Mutating a minibinder against a MarR-family regulator

The target is a MarR-family transcriptional regulator from Microbacteriaceae.

Target sequence: MLGLAAGFERRLGGVLDVNPTDMKAMEHLIQAGSLSPTELAGRLGISTAAATLVVDRLVEVGHVDRRPHPHDRRRVVVVPRPASVGRAMAELMPMIGGVARAADALTDAERAAVTRFLGEVREVYREAAAGPAGSGAAAEPPDGR

Starting binder sequence: SPPDSGLTPEERRQIEELRREPAEAATRAYRALAEYLHNAPDIGADPEDVELARRIAGFLYRFFGNDVIRSTARKYGLPQ

Predicted complex (target, then binder):
Amino acid sequence: MLGLAAGFERRLGGVLDVNPTDMKAMEHLIQAGSLSPTELAGRLGISTAAATLVVDRLVEVGHVDRRPHPHDRRRVVVVPRPASVGRAMAELMPMIGGVARAADALTDAERAAVTRFLGEVREVYREAAAGPAGSGAAAEPPDGR
Amino acid sequence: SPPDSGLTPEERRQIEELRREPAEAATRAYRALAEYLHNAPDIGADPEDVELARRIAGFLYRFFGNDVIRSTARKYGLPQ
């Protein structure tokens, strides 16, 4: 199971020809629409110098562009290229769609029934934990020796 | 952020359209995974299945993170 999760993220990185750090940068850029190198550094938990290197690699492979900031043209923002977003979406869709189809195969009634059943099981366990042992434990001092 | 984006209006529309169907699927997948993760301790779920679900949900949150996904995460107390 863990290998499947790692394979999912690794496959996307392979499609975009990027390492794991660069893939995380693309994730943030696609989510945000644009980020300055400083903002990207903050989201990645790395220095601005390291984020600049990440951006350099992403520009070189053709996934992002540097542009003047829309409100201060001396500042720079990084934006994802639509073609790279499209490639990412096309690669992700078979897996995301599969999970969505599995979820959709359950009716709302089936989901509600499972949730209700789990709620009832939780109550049974709560009552067992609070039964005679729970009440008796509170009334009797521990045999602390 | 839309108002301050460095994307042109045309690029924003293109990216929004490219993401539309995947984002709708991701929303449905995330809600199902979030519900599973919320109930997993109570049903004795296999730790490996829980970890897989957690990783997939985390990826969908980071990559698609729309209002529905974010509100679902808050509802179930999941990482953001």

All structures and binding effects described here are computed predictions, not laboratory measurements.

1. Problem: With the starting binder as the baseline, what comes of mutating alanine 25 to lysine in its first helix? Solution: Predicted affinity is about the same, so alanine stays. Both side chains touch target Met93. Contacts appear from binder Ala26 to target Ile96 and from binder Ile56 to target Met95, but they bring no clear benefit.

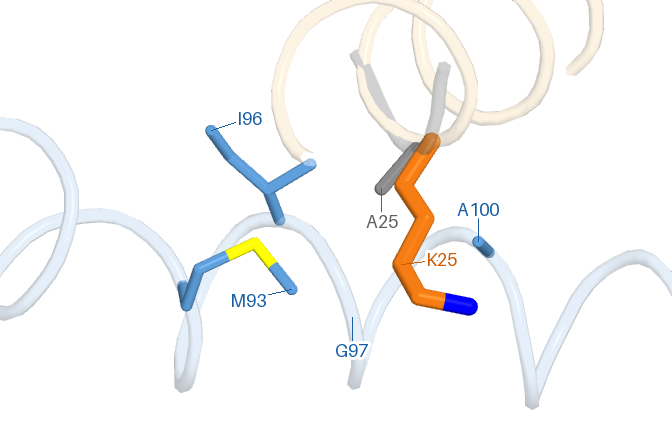
Alanine 25 to lysine, with the old side chain gray, the new one orange, and target Met93, Ile96, Gly97 and Ala100 blue. Here and below, any dashes link polar atoms that lie close in one sampled model; the description keeps to bonds found in a majority of the models.

2. Problem: How does the binder respond to changing phenylalanine 63 to leucine in its second helix? Solution: The mutation is expected to enhance affinity and enters the baseline. Leucine keeps the ring's contacts with target Glu27, Ile30 and Met89 but gives up target Leu92. Binder Phe59 gains target Met95, while binder Leu52 leaves target Met1. A smaller hydrophobic side chain may let the helix settle more comfortably.

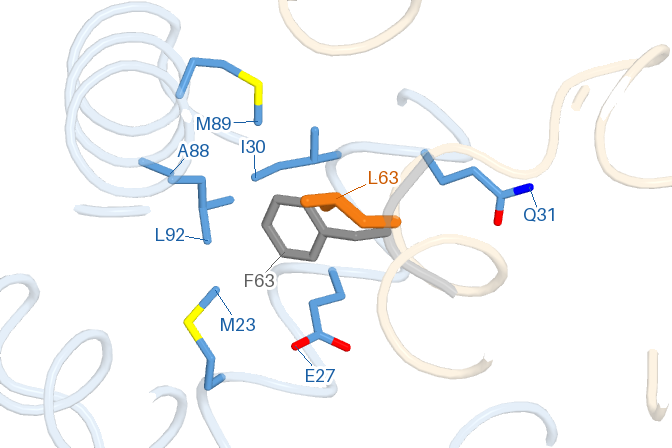
Phenylalanine 63 to leucine, near target Glu27, Ile30, Met89 and Leu92.

3. Problem: What follows from serine 1 to isoleucine, at the tip of the binder's opening loop? Solution: The score shows no real change, and serine is retained. Serine has no consistent partner, whereas isoleucine rests against target Gly33. Hydrogen bonds also form from binder Asp4 to target His71 and, through backbone, from binder Ser5 to target Ser34. Contacts near a presumably mobile chain end may be worth little.

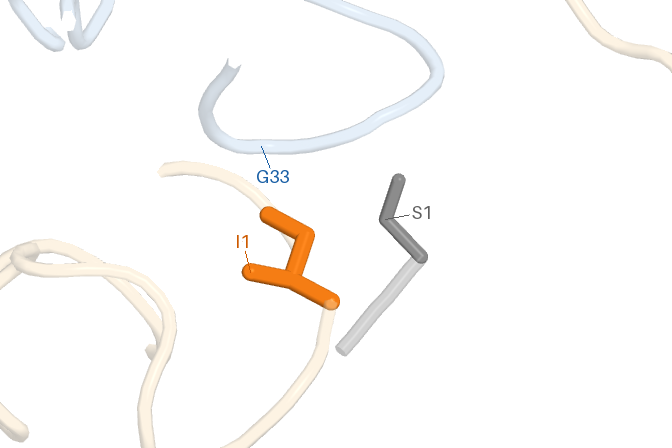
Serine 1 to isoleucine beside target Gly33, with the old binder overlaid on the new pose.

4. Problem: What does proline 22 to leucine do in the binder's first helix? Solution: It is predicted to destabilize the complex greatly and is dropped. Proline lies against target Met89 and Met93. With leucine, the model cannot place the binder reliably, so there are no new contacts to interpret. The longer side chain may simply lack room beside these methionines.

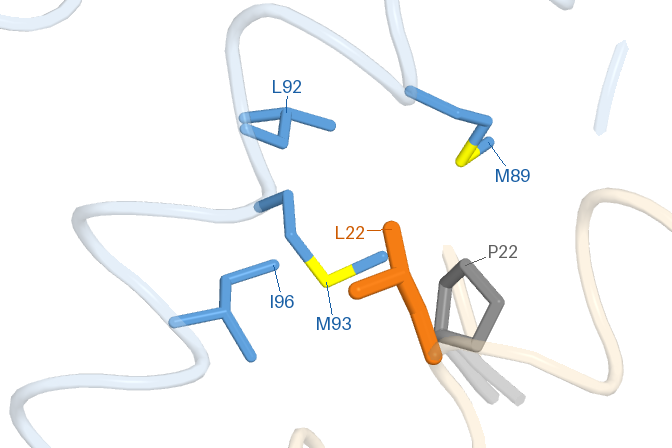
Proline 22 to leucine, with target Met89, Leu92, Met93 and Ile96.

5. Problem: In the same helix, what is the effect of glutamate 11 to arginine? Solution: The result is a large predicted loss, so glutamate remains. Glutamate forms a salt bridge with target Arg67. Arginine keeps the contact with target Pro82 and pairs with target Asp65, but puts a positive charge beside Arg67. Binder Gly6 also loses its backbone hydrogen bond to Arg67, suggesting that repulsion unsettles the neighboring loop.

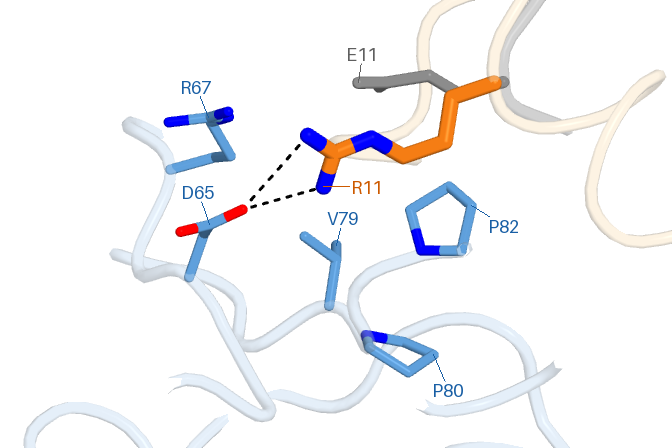
Glutamate 11 to arginine, near target Asp65, Arg67 and Pro82.

6. Problem: How does arginine 55 to valine fare in the binder's second helix? Solution: This design is superior by the score and becomes the baseline. Arginine touches only target Ala5, while valine meets target Ala5, Phe8 and Glu9. Among other shifts, binder Ile56 reaches target Phe8, and binder Glu35 forms a salt bridge with target Arg111. A compact, nonpolar side chain probably fits this target helix more closely than a long, charged one.

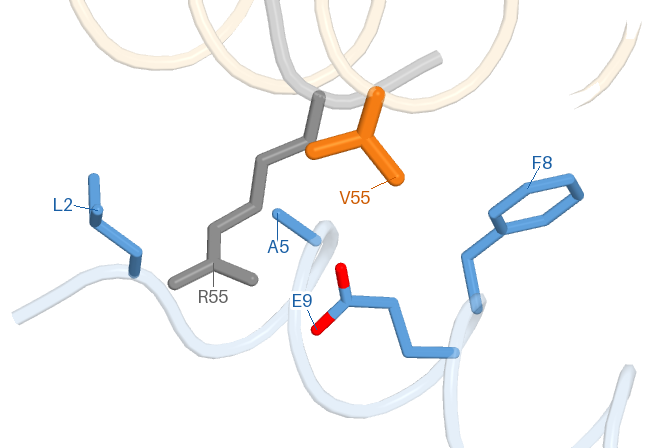
Arginine 55 to valine, with target Leu2, Ala5, Phe8 and Glu9.

7. Problem: What happens on changing phenylalanine 64 to leucine, farther along that binder helix? Solution: The binder is much less likely to bind, by the model, and the baseline stands. Phenylalanine spans target Met89 and Ile96, but leucine reaches only Met89. A new salt bridge from binder Asp42 to target Arg122 does not compensate. The ring's reach seems necessary here, although the same substitution helps at position 63.

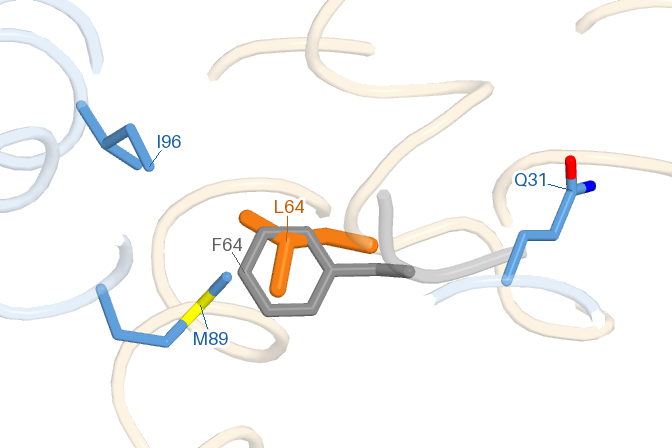
Phenylalanine 64 to leucine, with target Gln31, Met89 and Ile96.

8. Problem: What does alanine 45 to tyrosine do in the loop after the binder's first helix? Solution: Expected affinity hardly moves, so alanine is kept. Alanine has no lasting target contact, while tyrosine leans on target Leu118. Binder Glu35, His38 and Asn39 gain contacts too, but binder Ala25 loses target Met93. The changes may offset one another.

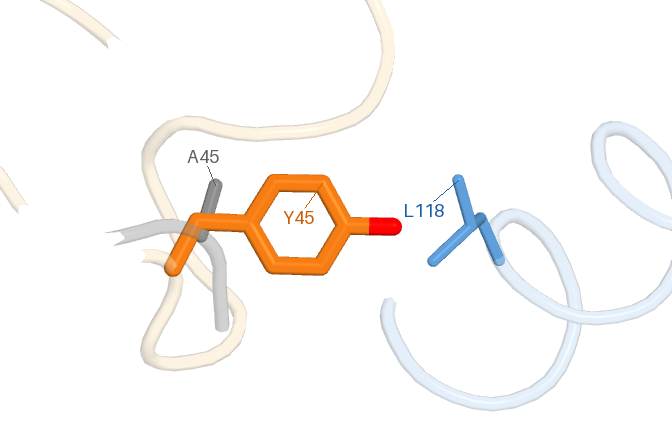
Alanine 45 to tyrosine beside target Leu118, with the old binder overlaid on the new pose.

9. Problem: Where does valine 55 to asparagine leave the binder? Solution: It is far inferior by the score, and valine stays. Valine sits against target Ala5, Phe8 and Glu9, whereas asparagine only grazes target Gly3, Leu4 and Ala5. Binder Phe59 also loses target Leu12 and Ile96. Though similar in size, the polar amide appears unable to replace valine's hydrophobic packing.

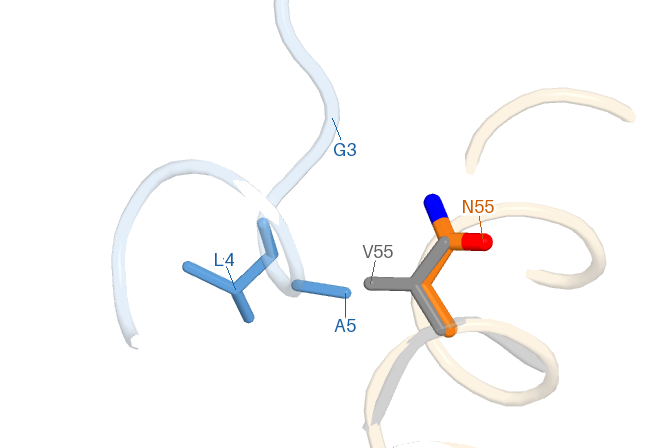
Valine 55 to asparagine near target Gly3, Leu4 and Ala5, with the old binder overlaid on the new pose.

10. Problem: What results from leucine 63 to isoleucine in the binder's second helix? Solution: This mutation is expected to reduce affinity sharply and is discarded. Isoleucine keeps target Glu27 but trades target Ile30 and Met89 for Leu92. The two side chains are isomers, so shape is the likely cause: isoleucine branches nearer the backbone, which may direct its bulk away from the patch that leucine covers.

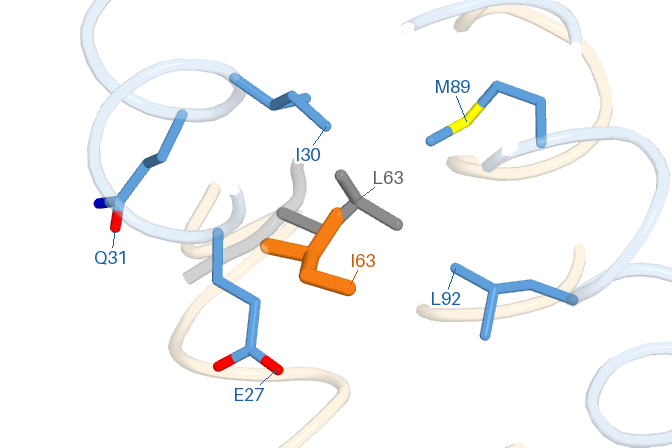
Leucine 63 to isoleucine, near target Glu27, Ile30, Met89 and Leu92.

11. Problem: How does glutamate 35 to aspartate play out in the binder's first helix? Solution: There is neither a clear predicted gain nor a loss, and glutamate is retained. Glutamate pairs with target Arg111 but also lies near the negative charge of target Asp108. The shorter aspartate engages neither consistently. Losing an attraction together with a repulsion may leave the balance even.

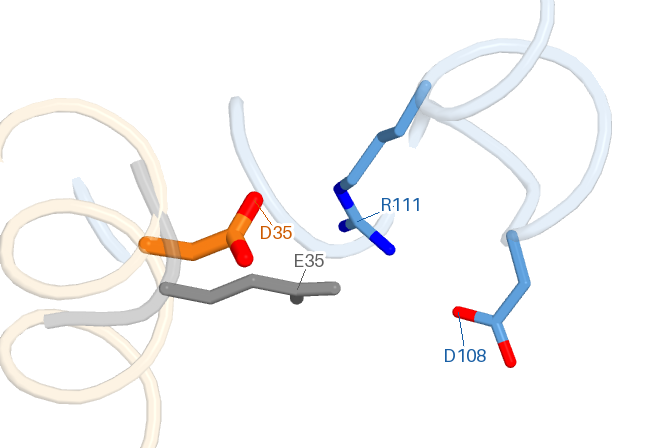
Glutamate 35 to aspartate, with target Asp108 and Arg111.

12. Problem: What is the effect on the binder of leucine 63 to tyrosine? Solution: A large predicted loss follows, so leucine remains. Tyrosine hydrogen-bonds to target Glu27 and touches target Met23 and Leu92, and binder Arg62 gains a salt bridge with target Glu9. Yet, as in round 10, the position loses target Ile30 and Met89. That hydrophobic patch seems to matter more than the added polar bonds.

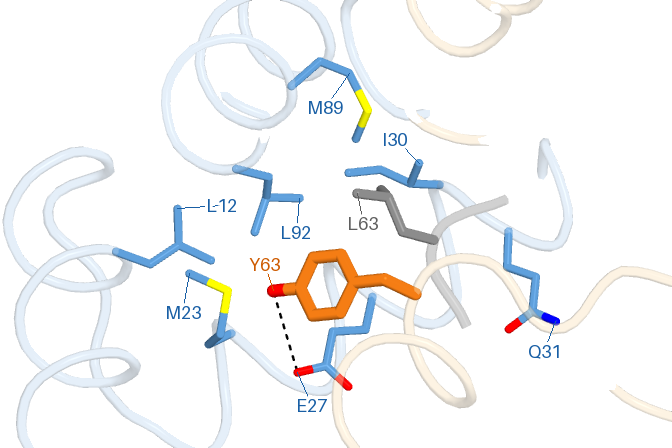
Leucine 63 to tyrosine, near target Met23, Glu27, Ile30, Met89 and Leu92.

13. Problem: What comes of valine 55 to glutamate in the binder's second helix? Solution: The change is predicted to destabilize the complex severely and is not carried forward. Glutamate retains target Ala5 but loses target Phe8 and Glu9, and binder Ile56 also parts from Phe8. As with arginine and asparagine, a polar side chain seems ill suited here, and repulsion from target Glu9 may add to the cost.

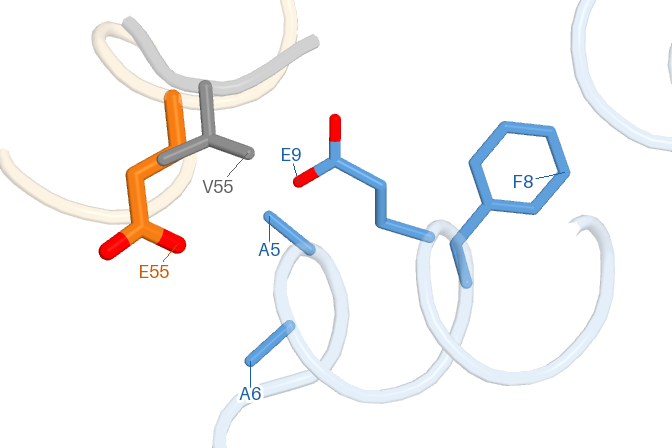
Valine 55 to glutamate, with target Ala5, Ala6, Phe8 and Glu9.

14. Problem: How does proline 3 to threonine fare in the binder's opening loop? Solution: The design is about as likely to bind, by the model, and the baseline is unchanged. Proline only brushes target His71, and threonine finds no regular partner, so there is apparently little to lose.

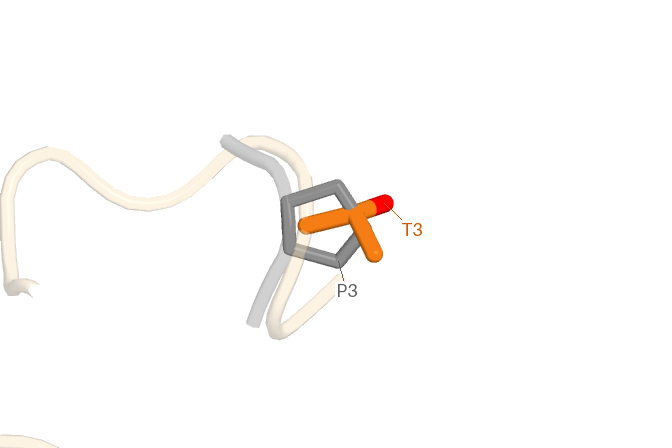
Proline 3 to threonine, with no target residue near enough to show.

15. Problem: In the same loop, what does aspartate 4 to threonine do? Solution: The two designs are roughly level by the score, so aspartate stays. Aspartate skims target Pro70 and His71, and threonine makes similarly faint contact with these and target Ser34. The negative charge seems to contribute little.

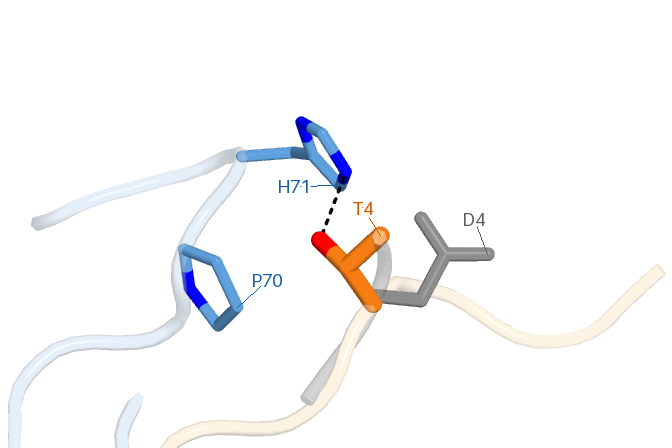
Aspartate 4 to threonine, with target Pro70 and His71.

16. Problem: What follows from leucine 60 to lysine in the binder's second helix? Solution: It is expected to reduce affinity greatly, and leucine is kept. Leucine rests on target Ile96, which lysine abandons for salt bridges with target Glu9 and Glu27. Binder Val55 loses target Phe8, and binder Glu35 loses target Arg111. Accommodating the charge probably shifts the binder at the expense of its hydrophobic fit.

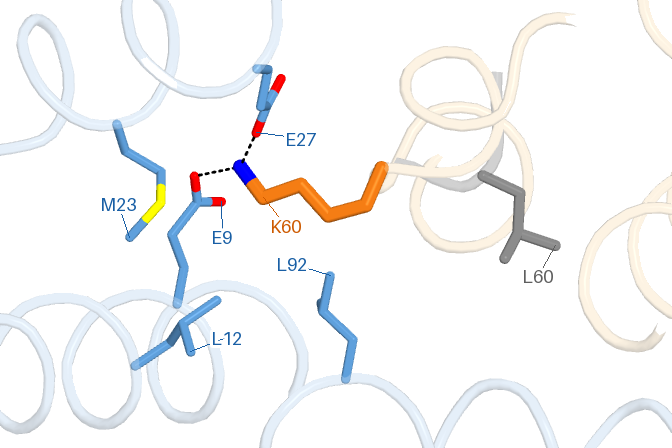
Leucine 60 to lysine near target Glu9 and Glu27, with the old binder overlaid on the new pose.

The best design is the baseline from round 6, carrying phenylalanine 63 to leucine and arginine 55 to valine. It is far superior to the start by the score, and its interface is predicted with confidence.

Final binder sequence: SPPDSGLTPEERRQIEELRREPAEAATRAYRALAEYLHNAPDIGADPEDVELARVIAGFLYRLFGNDVIRSTARKYGLPQ

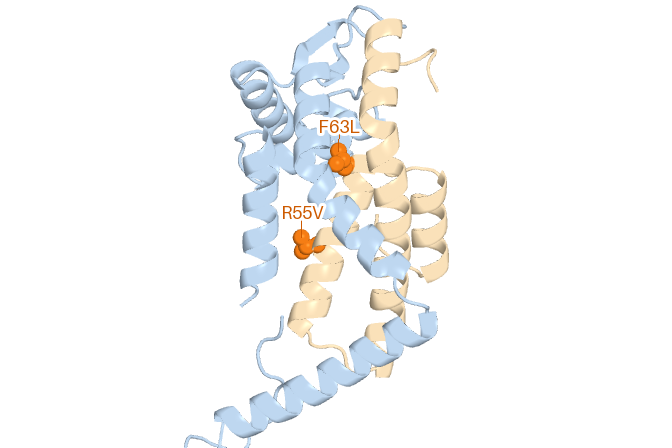
The whole final complex, with the target pale blue, the binder pale orange, and binder Val55 and Leu63 as orange spheres.

The predictions favor a closely fitted hydrophobic face. On the binder's second helix, that means a compact, nonpolar residue at 55 against target Ala5, Phe8 and Glu9, leucine at 60 on target Ile96, leucine at 63 on target Ile30 and Met89, and an aromatic ring at 64 spanning target Met89 and Ile96. Binder Phe59 also makes broad contact, though no round tests it. On the first helix, they favor proline at 22 beside target Met89 and Met93, and an acidic residue at 11 facing target Arg67.

The model disfavors polar or charged side chains at binder position 55, lysine at 60, a positive charge at 11, extra bulk at 22, a smaller side chain at 64, and rings or early branching at 63. The mutations tried in the binder's loops and at 25 and 35 make little predicted difference, and new salt bridges or hydrogen bonds do not appear to repay the loss of central hydrophobic contacts.